# Questions at a Nanobody–Nuclease Interface

The target is a nuclease, possibly just one domain of it: MRESKIERDFCKYATKSGCIAYKFSSPARRGVPDRLIVCPNGVSFFIEFKNETGNLSVMQLREIQKLRDRGQRVYVCDHKGQAETILDLELTGAV

The starting binder, a nanobody and our first baseline: QVQLVESGGGLAQAGGSLRLSCAASGRTFSNYSMAWFRQPPGKEREFVAAGSRLDGSTYYADSVKGRFTISRDNAKNTVYLQMNSLKPEDTAVYYCAADLYRAGKEPVYYNYWGQGTQVTVSS

Predicted starting complex, target first:
């Protein structure tokens, strides 16, 4: 399954669940995660989508670590059910 | 939030055994896949073992298969690494890691990490 389809399906699921799935970009920084997910109850997190055989670039790995160093949750997702399960757990406060 | 604290490290002789513990704080421990990584002196952090939250499946690096066993006790919010038949090359700082879903072999998958516990295996 290609990254764009997984991402697209997840964004529909997130919207149905009451969240906003912002496409995330920074003109001055390369390698930021694909999406910032903003949910009710003050919950937010980042998701990077990749296919099962793909590798993250050195820039992506560095940016993910910088976000995590600042207390942000960044999930690397490579299939449809994974991202949906993560969202469900985030929404229940199980994280 | 999950907070992870490793214990049980120390000095062992080749052929000996140690049991590492990783105590996780939080009511949601059962929702997390857990892993052990290690960092030998002067080297990058490398995968040791992982346990999936979904089905309890376990995975091991080739270098430790048959010698190390990962297990978890959800009632105690603790994951263990039983290390048998220790070798000098097992000397490293051992880290416990957790992620909400992924029981993967790469550090990038894990959001939460302990501070590490030193294991030293002498010949």
């Amino acid at each position: 399954m290609r990254e764009s389809k997984i991402e697209r399906d997840f964004c529909k699921y997130a919207t149905k669940s009451g969240c906003i799935a912002y496409k995330f970009s920074s003109p001055a920084r390369r390698g930021v995660p694909d999406r910032l997910i903003v949910c009710p109850n003050g919950v937010s997190f980042f998701i990077e989508f990749k296919n099962e055989t793909g590798n993250l670039s050195v820039m992506q790995l560095r940016e993910i670590q910088k976000l995590r160093d600042r207390g942000q949750r960044v999930y690397v997702c490579d299939h449809k059910g994974q991202a949906e399960t993560i969202l469900d757990l985030e929404l229940t406060g199980a994280v | 939030q999950v907070q992870l604290v490793e214990s049980g490290g120390g000095l062992a002789q080749a052929g000996g055994s140690l049991r590492l513990s990783c105590a996780a704080s939080g009511r949601t421990f059962s929702n997390y896949s857990m892993a052990w990584f290690r960092q030998p002196p002067g080297k990058e952090r490398e995968f040791v073992a992982a346990g999936s939250r979904l089905d309890g499946s376990t995975y091991y690096a080739d270098s430790v298969k048959g010698r190390f066993t990962i297990s978890r006790d959800n009632a105690k919010n603790t994951v263990y690494l039983q290390m048998n038949s220790l070798k000098p090359e097992d000397t490293a700082v051992y880290y416990c890691a957790a992620d909400l879903y992924r029981a993967g072999k790469e550090p990038v998958y894990y959001n939460y990490w302990g501070q590490g516990t030193q294991v030293t295996v002498s010949s």

Every structure here is modelled, and every verdict on binding is a prediction computed from the modelled interface, not a measurement.

## Positions 102, 101 and 111 in CDR3

Problem: Explain what Arg102→Ser, in the binder's CDR3 loop, does to binding.

Solution: It is predicted to leave binding about unchanged, so the baseline stays as it is. In the baseline, the binder's Arg102 forms a salt bridge with the target's Asp78. Serine carries no charge, so that bridge goes, and Ser102 makes only slight contact with the target's Gln82. A backbone hydrogen bond between the binder's Gln1 and the target's Val95 disappears too. Losing a salt bridge at no predicted cost suggests that this one contributes little here.

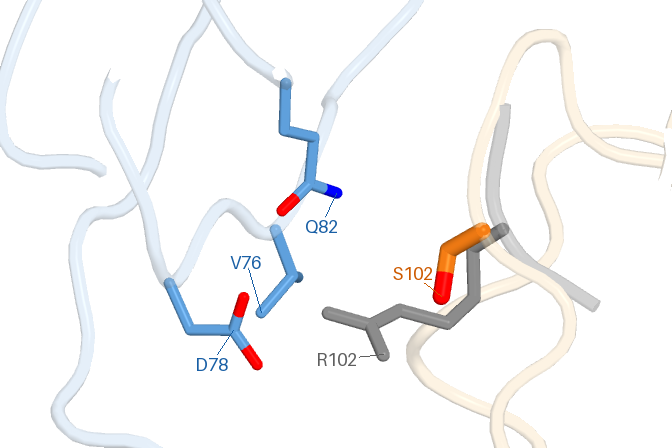
Close-up of Arg102→Ser with the target's Val76, Asp78 and Gln82; the old side chain is gray, the new one orange and the target's residues blue. Dashes in these pictures mark polar contacts in a single prediction; the discussion ignores those that don't recur across predictions.

Problem: Two CDR3 mutations arrive together, Tyr101→Ile and Asn111→Gln. Are they bad news for binding?

Solution: No, the news is good: predicted binding rises, and this mutant becomes the baseline. Tyr101 had a hydrogen bond to the target's His79 and packed against His79, Gln82, Thr85 and Ile86; Ile101 rests on Thr85 and Leu89 instead. At 111, the side chain keeps its hydrogen bond to the backbone of the target's Val74. Glutamine gives up asparagine's hydrogen bond to Arg68 but lies against Arg68, Arg73 and Val74. Its extra length may explain that wider contact. Since the two mutations come together, neither can claim the gain.

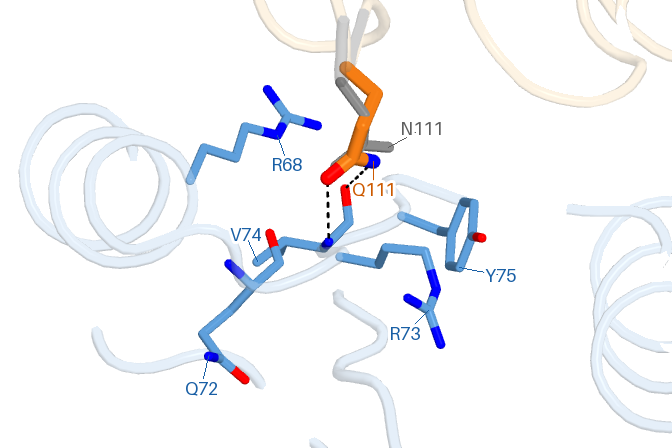
Close-up of Asn111→Gln with the target's Arg68, Gln72, Arg73, Val74 and Tyr75.

## Position 108 in CDR3

Problem: Does Val108→Trp, further along CDR3, strengthen how the binder holds onto the target?

Solution: No, binding is predicted to get weaker, and the baseline stands. Val108 nestles against the target's Leu56, Leu61 and Ile64, while its backbone hydrogen-bonds to Arg68. Tryptophan keeps the backbone bond and the two leucines, loses Ile64, and reaches Lys50 and Val76. Meanwhile the neighbouring Tyr109 loses its hydrogen bonds to the target's Lys50 and Asp78. A plausible reading is that the bulky ring system disturbs its neighbour, so new contacts at 108 are paid for at 109.

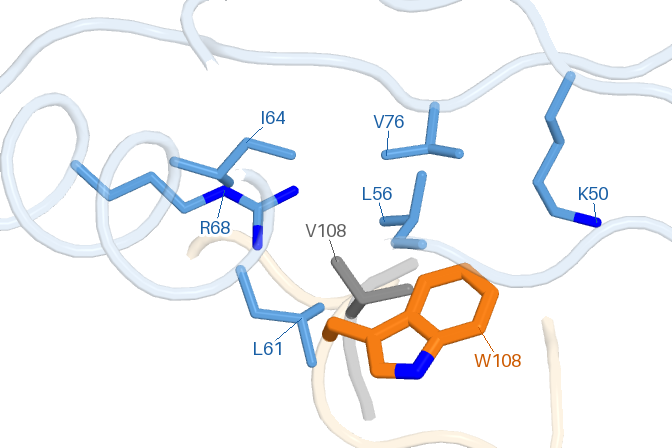
Close-up of Val108→Trp with the target's Lys50, Leu56, Leu61, Ile64, Arg68 and Val76.

Problem: Would a gentler swap at the same place, Val108→Leu, hurt how the binder sticks to the target?

Solution: Yes, it is predicted to hurt badly, and the mutant is set aside. Leucine is as greasy as valine, yet it touches only Leu61 of the three target residues that valine covered. The backbone hydrogen bond to Arg68 survives. Contacts elsewhere thin out as well: the binder's Asn31 leaves Leu89, Arg102 leaves Gln82, and Gln111 leaves Val74. Leucine is predicted to do worse than the much larger tryptophan, so size alone cannot be the rule. The shape of valine probably matters as well as its greasiness.

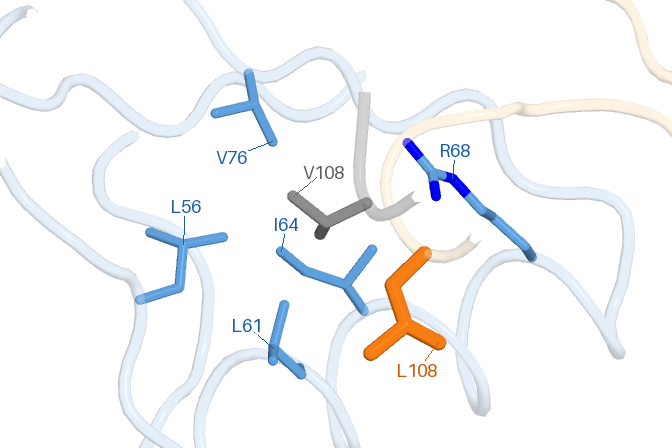
Close-up of Val108→Leu with the target's Leu56, Leu61, Ile64, Arg68 and Val76.

## Positions 99, 100 and 109, with a glance at CDR1

Problem: Rate the pair Asp99→Phe and Tyr109→Phe, both in CDR3, as a modification to the binder's binding.

Solution: Harmful, most likely, so the baseline is kept. Tyr109 hydrogen-bonds to the target's Lys50 and Asp78 and lies against Val76. Phenylalanine keeps the contact with Val76 but has no hydroxyl, so both hydrogen bonds go, which is a likely part of the cost. Asp99 only grazes the target's Tyr75 and Gln82, whereas Phe99 settles on Gln82. Nearby, the binder's Leu100 loses touch with Val95. The pair is judged as a pair, and the blame cannot be divided.

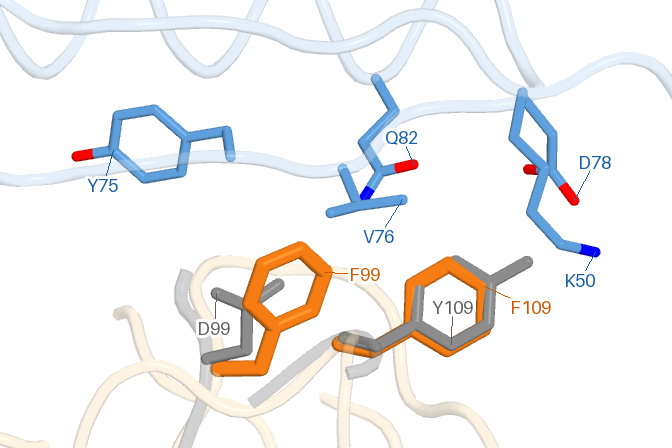
Close-up of Tyr109→Phe and Asp99→Phe with the target's Lys50, Tyr75, Val76, Asp78 and Gln82.

Problem: Does combining Arg27→Gln in CDR1 with Leu100→Ser in CDR3 bring about stronger binding than the baseline's?

Solution: No, predicted binding is far weaker, and the mutant goes no further. Arg27 has no lasting contact with the target to lose. Leu100 does: it sits among the target's Tyr75, Ile86, Leu89 and Val95. The model cannot place this mutant reliably, so its new contacts cannot be read. Small, polar serine is a poor replacement for leucine in such largely greasy company, which makes it the likelier culprit, though the pair does not prove it.

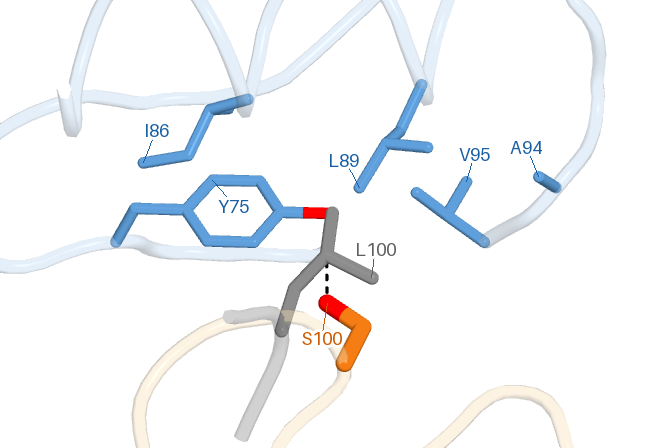
Close-up of Leu100→Ser with the target's Tyr75, Ile86, Leu89, Ala94 and Val95.

Problem: Explain what Leu100→Val and Tyr109→Glu, both in CDR3, do together to binding.

Solution: They are predicted to impair it severely, and the baseline remains. Val100 still touches the target's Tyr75 and Leu89 but no longer Ile86 or Val95; its shorter side chain may simply cover less. Glu109 keeps no stable contact, so tyrosine's hydrogen bonds to Lys50 and Asp78 and its packing on Val76 all vanish. The binder's Thr28, Asn31 and Gln111 also lose contacts, with Val95, Leu89 and Val74 respectively. How much each mutation costs remains open.

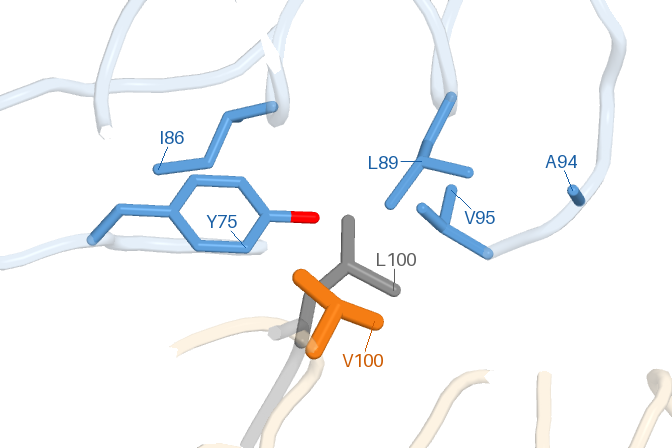
Close-up of Leu100→Val with the target's Tyr75, Ile86, Leu89, Ala94 and Val95.

Problem: Now position 100 is changed alone, with Leu100→Phe. Is that bad news for binding?

Solution: Yes, predicted binding suffers heavily, and the leucine stays in the baseline. Leu100 touches Tyr75, Ile86, Leu89 and Val95 on the target; with phenylalanine, the model offers no placement firm enough to read contacts from. Phenylalanine is also greasy, so hydrophobicity is not the whole story. Its larger, flat ring may not suit the place leucine occupies. Here, at least, the predicted loss belongs to position 100 alone.

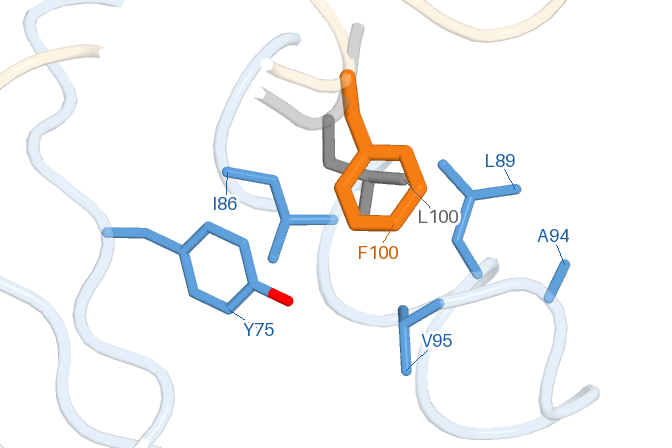
Close-up of Leu100→Phe with the target's Tyr75, Ile86, Leu89, Ala94 and Val95.

## Positions 102 and 99 again

Problem: Arg102→Ser returns, now on a baseline that carries Ile101 and Gln111. Does it strengthen the binder's hold?

Solution: Yes, this time it is predicted to strengthen binding, and the mutant becomes the baseline. Arginine's salt bridge with the target's Asp78 is lost again, but Ser102 now hydrogen-bonds to Gln82 and rests against it. The binder's Tyr109 adds contact with Asp78, while Gln111 loses its packing on Val74. In the first attempt serine had no such hydrogen bond, so the new bond may account for the difference. The same mutation can be worth different amounts in different surroundings.

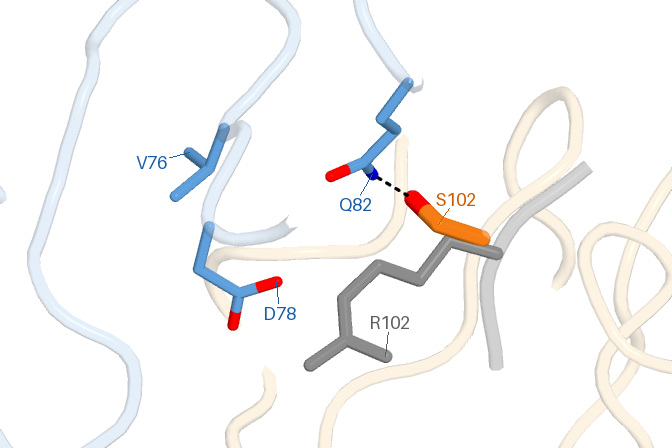
Close-up of Arg102→Ser with the target's Val76, Asp78 and Gln82.

Problem: Would Asp99→Gly, near the start of CDR3, hurt how this binder sticks to the target?

Solution: No, it should help, according to the prediction, and glycine enters the baseline. Asp99 merely grazes the target's Tyr75, and Gly99 makes no lasting contact at all. Elsewhere, the binder's Val108 gains contact with Val76, while Tyr109 no longer packs on Lys50. These small exchanges do not clearly explain the improvement. What they do show is that the aspartate's side chain was doing little at the interface.

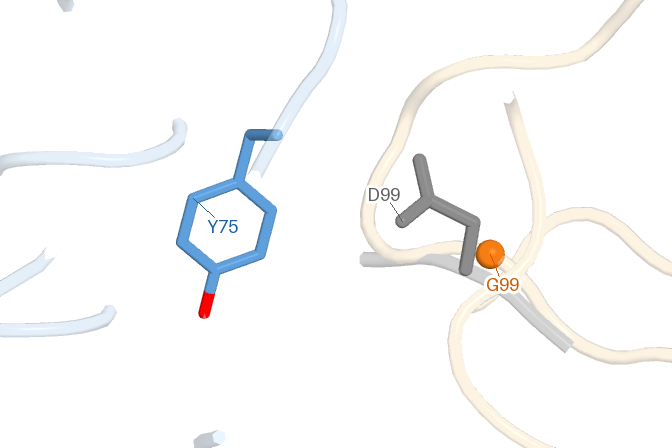
Close-up of Asp99→Gly with the target's Tyr75.

## CDR1, CDR2 and position 101

Problem: Rate Asn31→Gln, in CDR1, as a modification to the binder's binding.

Solution: Harmful, most likely, and the asparagine is retained. Asn31 packs on the target's Leu89, and its side chain hydrogen-bonds to the backbone of Ala94. Glutamine keeps the first contact and loses the second. The binder's Thr28 picks up a hydrogen bond to the backbone of Ala94 but gives up Val95. Glutamine carries the same amide group on a longer chain, so the added length is the probable problem.

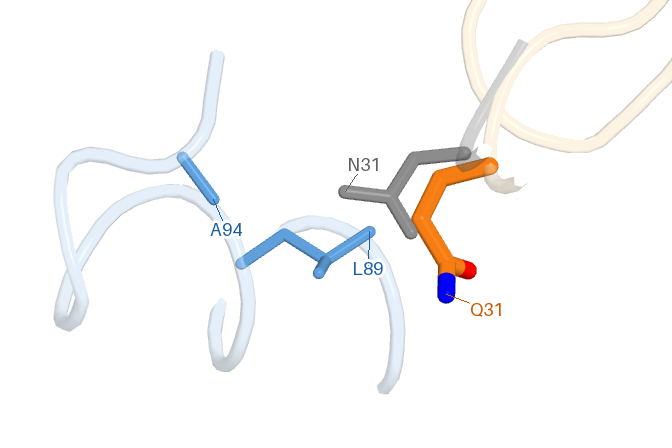
Close-up of Asn31→Gln with the target's Leu89 and Ala94.

Problem: Does Ile101→Val, in CDR3, bring about stronger binding than the baseline's?

Solution: No; predicted binding roughly matches the baseline, which therefore stays. Ile101 touches the target's Thr85, Ile86 and Leu89. Valine keeps the first two and exchanges Leu89 for Gln82. The two side chains are both greasy and branched, and differ only a little in size, so a near-tie is unsurprising.

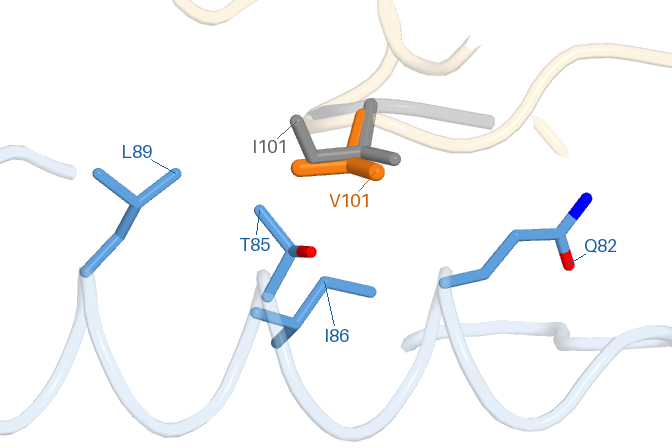
Close-up of Ile101→Val with the target's Gln82, Thr85, Ile86 and Leu89.

Problem: Explain what Leu54→Phe in CDR2 does to binding when it is joined by Ile101→Tyr in CDR3.

Solution: The pair is predicted to enhance binding, and it is carried forward as the baseline. Leu54 rests on the target's His79; Phe54 covers His79 and Gln82, perhaps because its ring is larger. Tyr101, the residue the starting design had here, packs on Gln82 and Thr85, whereas isoleucine touched Thr85, Ile86 and Leu89. The two mutations are not tested separately, so the gain belongs to the pair.

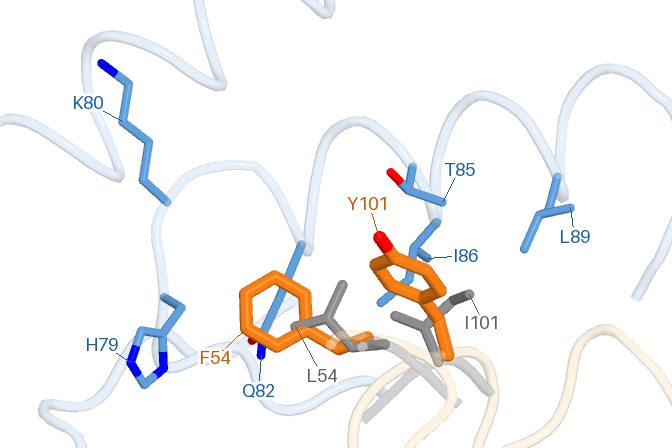
Close-up of Ile101→Tyr and Leu54→Phe with the target's His79, Lys80, Gln82, Thr85, Ile86 and Leu89.

Problem: Is Tyr32→Arg, in CDR1, bad news for binding?

Solution: Yes, predicted binding suffers, and tyrosine keeps its place. Tyr32 packs on the target's Val95, while Arg32 hardly meets it. A charged side chain is a poor partner for greasy valine, which probably explains the loss. The binder's Gln111 does gain contacts with Arg68 and a hydrogen bond to the backbone of Gln72, though it leaves Tyr75. Those gains evidently do not compensate in the prediction.

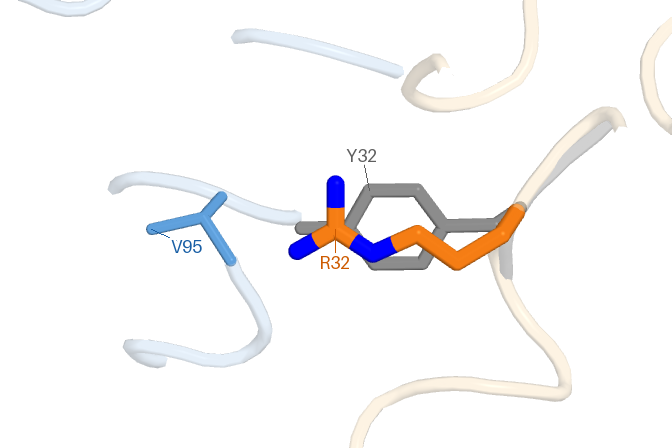
Close-up of Tyr32→Arg with the target's Val95.

## Position 106, then 101 and 109

Problem: Does Glu106→Thr, in CDR3, strengthen how the binder holds onto the target?

Solution: No, binding is predicted to weaken, and the glutamate stays. Glu106 forms a salt bridge with the target's Lys50. Threonine has no charge to offer, and it finds no stable contact of its own. The binder's Ser102 gains some packing on Gln82, but the lost charge pairing likely outweighs it.

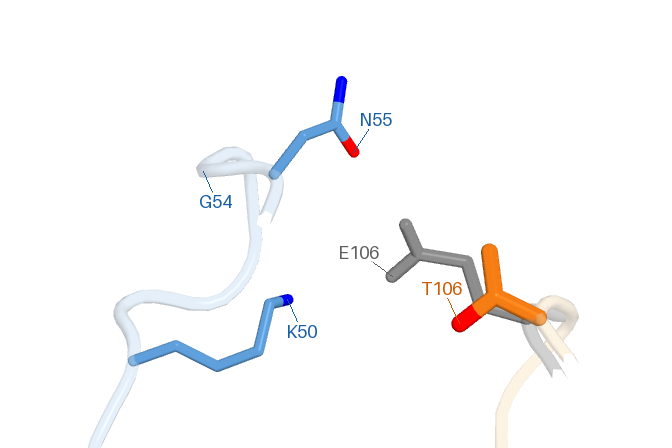
Close-up of Glu106→Thr with the target's Lys50, Gly54 and Asn55.

Problem: Would Tyr101→Asn, in CDR3, hurt how this binder sticks to the target?

Solution: Yes, it is predicted to hurt severely, and the baseline does not change. Tyr101 packs on the target's Gln82 and Thr85. Asn101 touches Tyr75 instead, and its side chain hydrogen-bonds to the backbone of Val76. The whole modelled pose also shifts: the binder's Thr28 leaves Ala94 and Val95, and Asn31 leaves Leu89. Small, polar asparagine probably cannot replace tyrosine's broad packing, even with a new hydrogen bond.

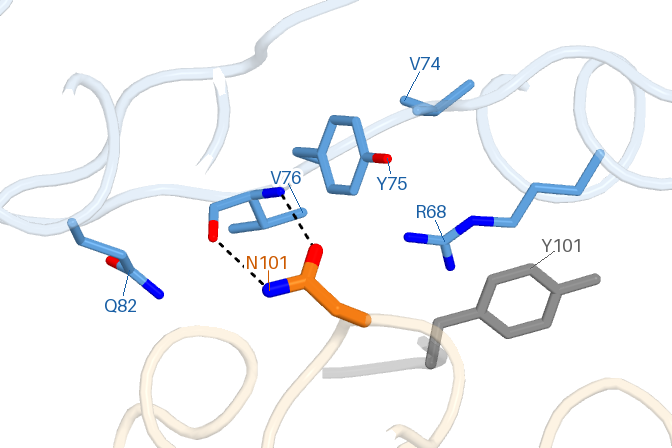
Close-up of Tyr101→Asn, the old binder laid onto the new pose, with the target's Arg68, Val74, Tyr75, Val76 and Gln82.

Problem: Rate Tyr101→Ser together with Tyr109→Trp, both in CDR3, as a modification to the binder's binding.

Solution: Harmful, most likely, and by a wide margin; the baseline stands. Ser101 hydrogen-bonds to the backbone of the target's Val76 but loses tyrosine's packing on Gln82 and Thr85. Trp109 still packs on Val76 and Asp78 and adds Lys50, yet tyrosine's hydrogen bonds to Lys50 and Asp78 are gone. New hydrogen bonds from the binder's Gln1 to Val95 and Ser102 to Asp78 do not rescue the prediction. Lost packing at 101 and lost polar contacts at 109 may both matter, but the pair cannot separate them.

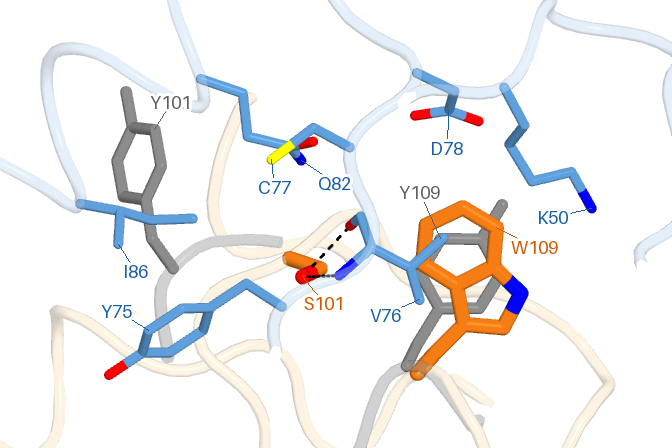
Close-up of Tyr109→Trp and Tyr101→Ser with the target's Lys50, Tyr75, Val76, Cys77, Asp78, Gln82 and Ile86.

## The whole interface

The best design overall is the mutant that brought in Phe54 and restored Tyr101. It differs from the start by Leu54→Phe, Asp99→Gly, Arg102→Ser and Asn111→Gln, and its predicted binding is far better: QVQLVESGGGLAQAGGSLRLSCAASGRTFSNYSMAWFRQPPGKEREFVAAGSRFDGSTYYADSVKGRFTISRDNAKNTVYLQMNSLKPEDTAVYYCAAGLYSAGKEPVYYQYWGQGTQVTVSS

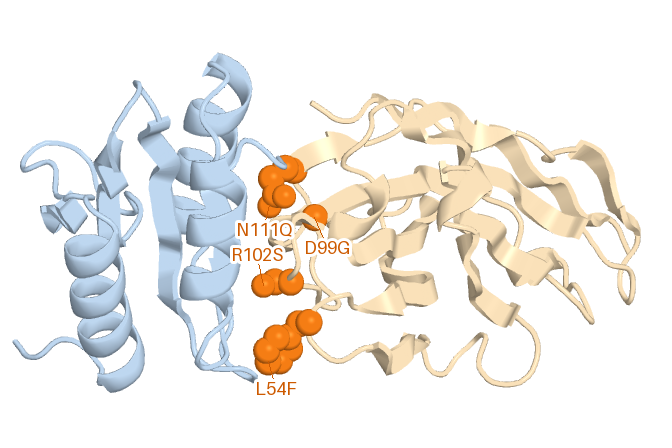
The whole final complex, with the target pale blue, the binder pale orange and the side chains that differ from the start shown as orange spheres.

## What this target wants from a binder

The predictions favor a compact greasy core in CDR3. Leucine at 100 meets the target's Tyr75, Ile86, Leu89 and Val95; phenylalanine alone is predicted to be far worse, as are the mutants containing serine or valine there. Valine at 108 suits Leu56, Leu61, Ile64 and Val76, and neither leucine nor tryptophan replaces it.

Around that core, chemistry has to match. Position 106 wants a negative charge for the target's Lys50. Position 109 appears to want tyrosine, which both packs and hydrogen-bonds to Lys50 and Asp78, although every alternative was tried alongside another mutation. In CDR1, keep asparagine at 31 and an aromatic residue at 32, avoiding a positive charge beside Val95.

Position 101 accepts tyrosine, isoleucine or valine, but small polar residues look risky: asparagine fails alone, serine in company. Serine at 102 helps only in the later setting, and glycine at 99 is favored without a clear reason from its contacts. Phenylalanine at 54 and glutamine at 111 belong to favorable pairs, so their separate worth remains unknown.